Scientist: The target is the protein with UniProt accession Q10081: MSNLEFVYKYFNSLDVKELYDIYLLRTNVFVVEQKCAYPEVDEIDLKCGHLMLRNANGKLVAYARLIPEQQQTVRIGRVVVDPDERKNGYGRKLMLQALETSKQEFSSSKTFVLSSQEYAQPLYRSVGFKKCSDAYLEDGIPHVEMRLEL

The starting design is an antibody Fv: VH: EVQLLESGGGLVQPGGSLRLSCAASGFTFSSYAMSWVRQAPGKGLEWVSLISGSGDTTYYADSVKGRFTISRDNSKNTLYLQMNSLRAEDTAVYYCARTEDTGFSHYHMDVWGQGTTVTVSS VL: QAVLTQPASLSASPGASASLTCTLRSGINVGTYRIYWYQQKPGSPPQYLLRYKSDSDKQQGSGVPSRFSGSKDASANAGILLISGLQSEDEADYYCMIYYNQAWVFGGGTKLTVL

How does it sit?

Colleague: Every structure and outcome here is predicted from a modeled interface, not measured. H: and L: mark the antibody's heavy and light chains, each numbered sequentially, and target residues have no prefix.

In CDR-H3, H:F104 rests against P68 and F106, and its backbone hydrogen-bonds to the target loop at F106 and S107. H:Y59, H:S105 and L:Y99 also bond to S107, while H:T57 bonds to Q72. Along a target helix, L:T32 and L:Y33 meet Q97, E100 and Q104. L:R34 and L:K53 form salt bridges with E105, which also has the like-charged L:D57 nearby.

Scientist: What does H:T57->E do in CDR-H2?

Colleague: The calculation is essentially indifferent, so the start remains the incumbent, our running best. Glutamate hydrogen-bonds to Q72 as threonine does, and added CDR-H3 contacts with E105 and S107 bring no net advantage.

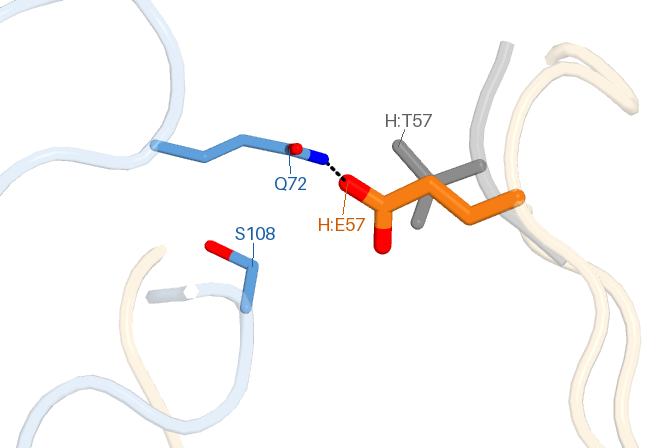
H:T57->E is shown with the old side chain gray, the new one orange, and target residues Q72 and S108 blue. Here and below, any dashes link polar atoms that lie close in one sampled model; the text goes by what most predictions agree on, which may be fewer bonds.

Scientist: And H:T57->S?

Colleague: That candidate is favored and becomes the incumbent. Serine keeps the Q72 bond without threonine's methyl group. Elsewhere, H:Y59 and the H:F104 backbone gain hydrogen bonds to S108, while H:F104 loses its packing against F106. The smaller residue may let the heavy chain settle differently against the target loop.

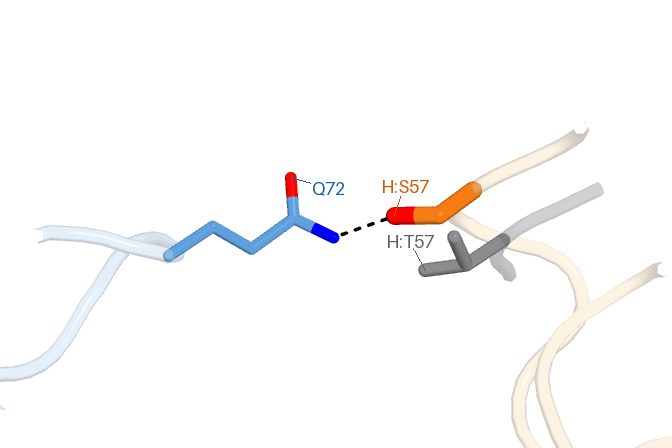
H:T57->S is shown beside target Q72.

Scientist: How does L:Y99->T fare in CDR-L3?

Colleague: It is strongly disfavored. Tyrosine lies against S107, hydrogen-bonds to that residue's backbone, and bonds to Q104 through its own backbone. Threonine yields no reliable placement of the antibody, so its contacts are unknown, but it may be too short to replace the ring.

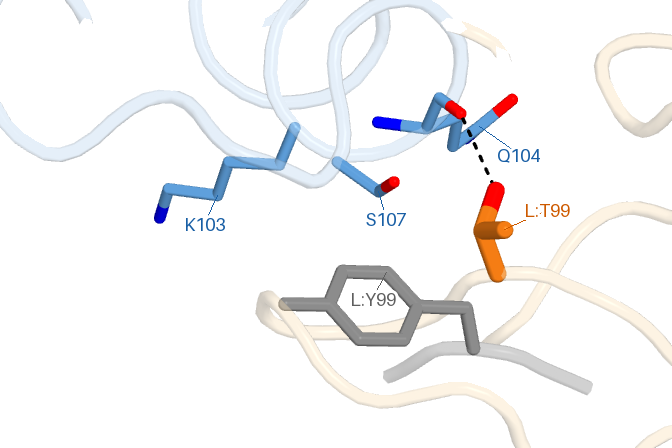
L:Y99->T appears with target K103, Q104 and S107.

Scientist: What about L:R34->K in CDR-L1?

Colleague: The calculation disfavors it heavily. Arginine makes a salt bridge with E105, whereas the lysine complex cannot be modeled with confidence. Both are positive, which suggests that arginine's reach or its broad hydrogen-bonding group matters beyond charge.

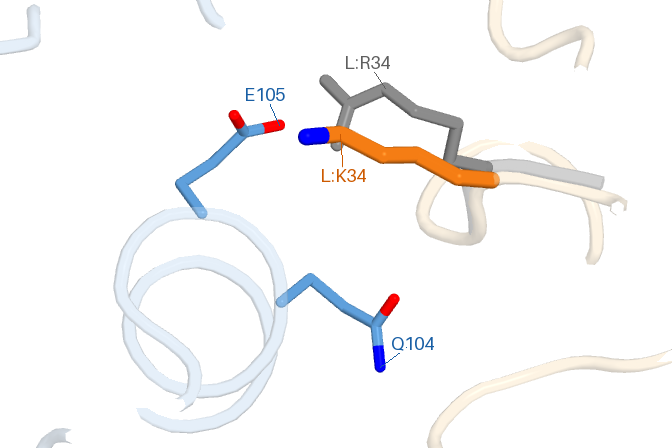
L:R34->K is shown with target Q104 and E105.

Scientist: And L:Q102->M in CDR-L3?

Colleague: This mutation is disfavored by a wide margin. Glutamine rests against L150, and with methionine the docking becomes uncertain. A hydrophobic side chain would ordinarily suit leucine, so that contact does not explain the result.

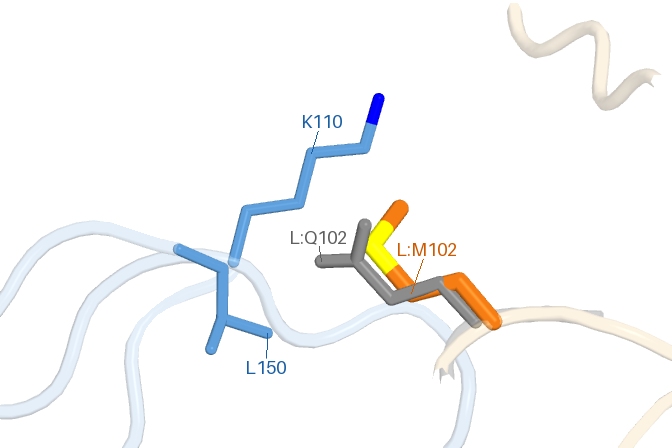
L:Q102->M appears beside target K110 and L150.

Scientist: What happens with L:Y99->W?

Colleague: The calculation favors it, and it joins H:S57 in the incumbent. Tryptophan gives up tyrosine's hydrogen bond to S107 but keeps the packing there and the backbone bond to Q104. Meanwhile, S108 gains a bond with H:H106 and loses one with H:G103. A broad aromatic surface seems more useful here than the hydroxyl.

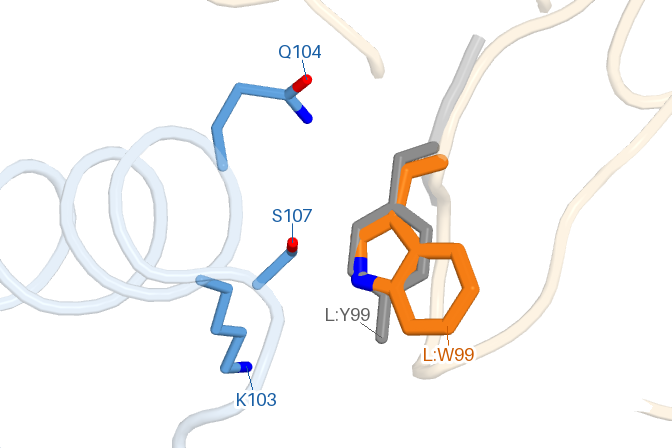
L:Y99->W is shown with target K103, Q104 and S107.

Scientist: And L:W99->N?

Colleague: Asparagine is disfavored, so tryptophan stays. The backbone bond to Q104 survives, but the S107 packing goes, as does the bond between H:H106 and S108. New bonds from H:Y59 to Q72 and L:Q102 to S109 apparently do not compensate. Together with threonine, this points to a preference for a large ring.

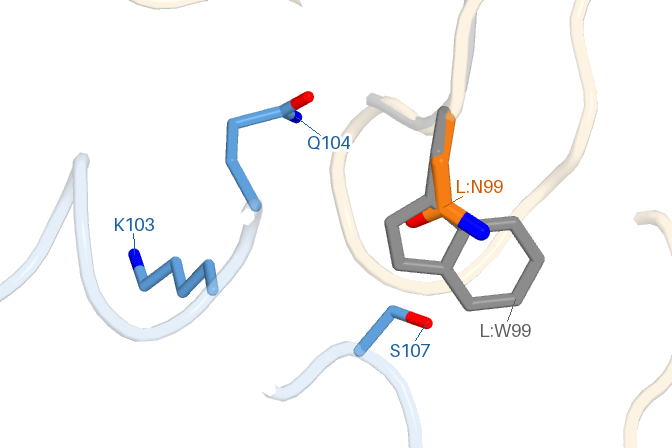
L:W99->N appears with target K103, Q104 and S107.

Scientist: In CDR-H3, what does H:H106->S do?

Colleague: It is disfavored against the incumbent. Histidine lies against S108, hydrogen-bonds to S107 and S108, and also holds S107 through its backbone. Serine only grazes S107. Backbone bonds from H:F104 to S107 and S108 disappear while H:T102 and H:G103 pick up S108, so the ring may help keep the loops aligned.

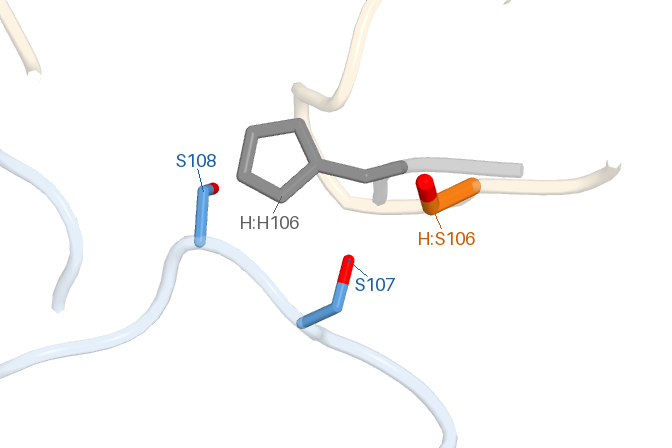
H:H106->S is shown beside target S107 and S108.

Scientist: How about H:H106->N?

Colleague: The calculation disfavors this too. Asparagine trades histidine's contacts for packing against Q104 and a bond to its backbone. Despite some new contacts nearby, H:F104 loses its bonds to S108 and H:S105 its bond to the E105 backbone. Polarity alone appears insufficient to replace histidine.

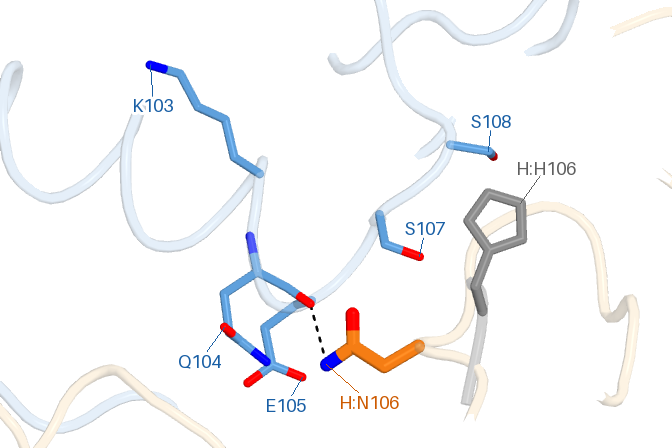
H:H106->N appears with target K103, Q104, E105, S107 and S108.

Scientist: And H:H106->Y?

Colleague: Tyrosine is strongly favored and enters the incumbent alongside H:S57 and L:W99. It keeps the backbone bond to S107 and lies against both S107 and S108, while H:G103 regains its backbone bond to S108. Histidine's side-chain hydrogen bonds are gone, so the likely advantage is a larger ring covering the loop while preserving backbone pairing.

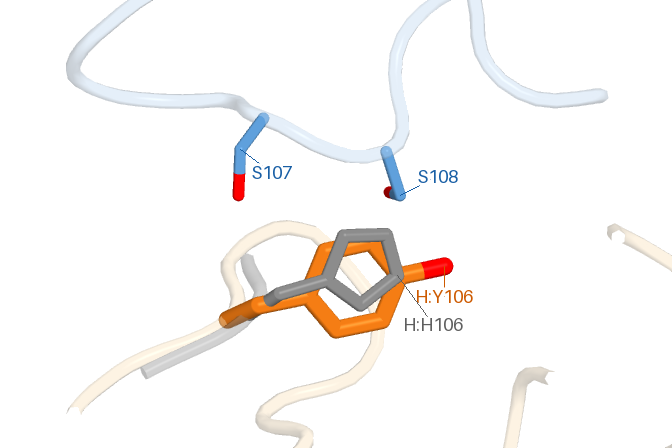
H:H106->Y is shown with target S107 and S108.

Scientist: What comes of L:K53->Y in CDR-L2?

Colleague: That candidate is sharply disfavored. Lysine lies along E105 and forms a salt bridge with it, while tyrosine gives no dependable arrangement. Removing the positive charge may also leave the repulsion between L:D57 and E105 less well offset.

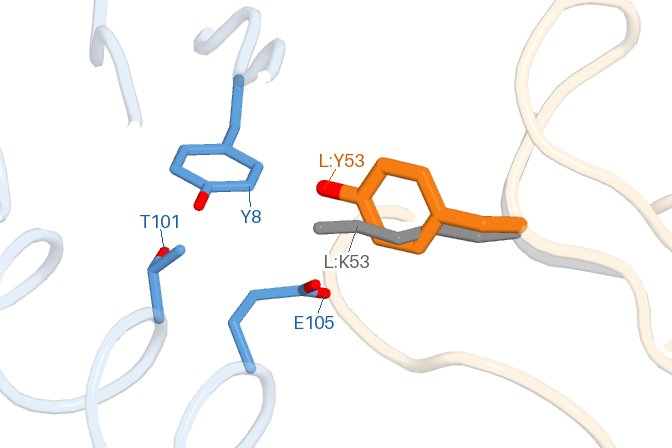
L:K53->Y appears with target Y8, T101 and E105.

Scientist: And L:Y33->R in CDR-L1?

Colleague: The calculation strongly disfavors it. Tyrosine hydrogen-bonds to E100 and rests against it. Arginine instead forms a salt bridge with E100 and leans on Q104, and new bonds reach K103 and K110 elsewhere. However, L:T32 loses its hold on Q97 and E100, so the charge pair seems to come at the cost of the local fit.

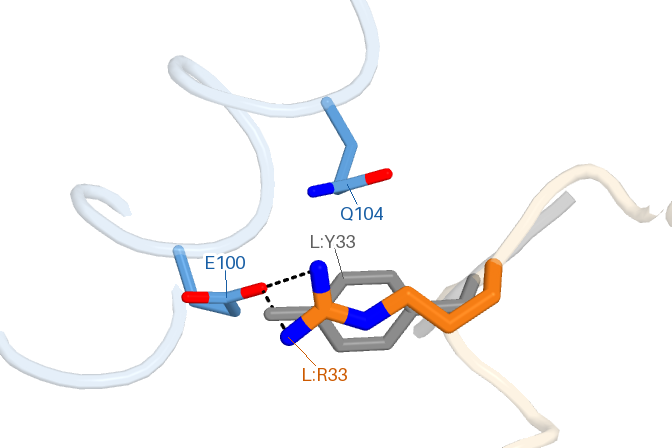
L:Y33->R is shown beside target E100 and Q104.

Scientist: What does L:S56->Y do in CDR-L2?

Colleague: It comes out about even, and the incumbent keeps serine. Serine scarcely reaches K9, whereas tyrosine lies against it and hydrogen-bonds to the Y8 backbone. Extra contact with this strand evidently adds little to predicted binding.

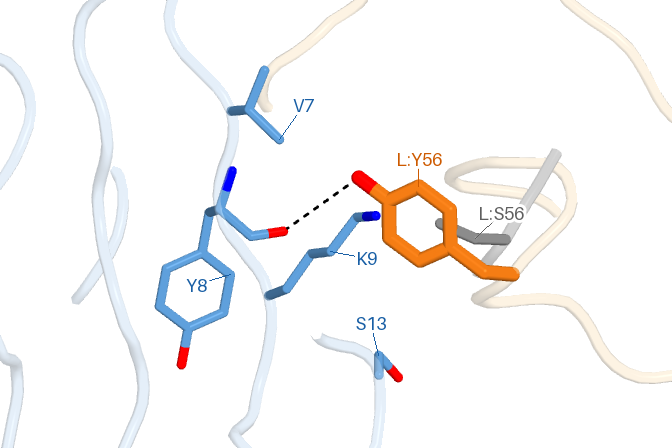
L:S56->Y appears with target V7, Y8, K9 and S13.

Scientist: And L:T32->R in CDR-L1?

Colleague: It is heavily disfavored. Threonine hydrogen-bonds to Q97 and nestles against E100. With arginine, the model finds no trustworthy placement, perhaps because a long side chain cannot fit so close to the helix.

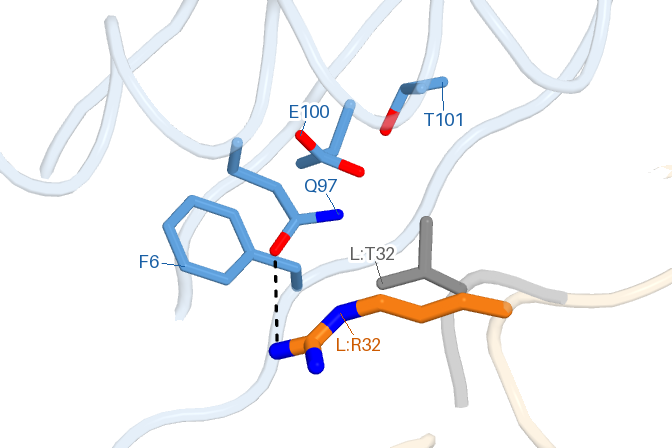
L:T32->R is shown with target F6, Q97, E100 and T101.

Scientist: Which design stands best overall?

Colleague: H:T57->S/H:H106->Y/L:Y99->W, which the calculation strongly favors over the start and models with a confident interface: VH: EVQLLESGGGLVQPGGSLRLSCAASGFTFSSYAMSWVRQAPGKGLEWVSLISGSGDSTYYADSVKGRFTISRDNSKNTLYLQMNSLRAEDTAVYYCARTEDTGFSYYHMDVWGQGTTVTVSS VL: QAVLTQPASLSASPGASASLTCTLRSGINVGTYRIYWYQQKPGSPPQYLLRYKSDSDKQQGSGVPSRFSGSKDASANAGILLISGLQSEDEADYYCMIWYNQAWVFGGGTKLTVL

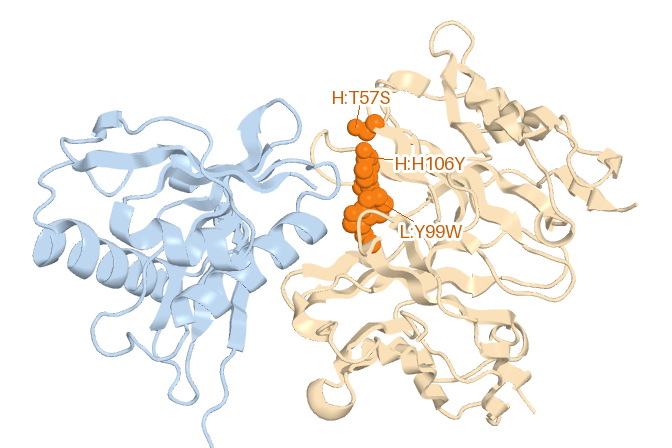
The whole final complex shows the target in pale blue and the binder in pale orange, with side chains that differ from the start as orange spheres.

Scientist: What does this target want from a binder?

Colleague: At the S107 and S108 loop, the predictions favor large aromatic side chains, H:Y106 and L:W99, alongside backbone hydrogen bonds from H:G103, H:F104 and H:Y106. Around that patch, they favor a small hydroxyl residue at H:57 for Q72 and keeping L:Q102 against L150. Along the helix, they favor compact L:T32 for Q97, aromatic L:Y33 for E100, and positive L:R34 and L:K53 for E105.

They argue against small polar residues at H:106 or L:99, arginine at L:32 or L:33, tyrosine at L:53, methionine at L:102, and even lysine at L:34. In these models, a new hydrogen bond or salt bridge does not by itself improve a design, and preserving the neighboring fit appears to matter more.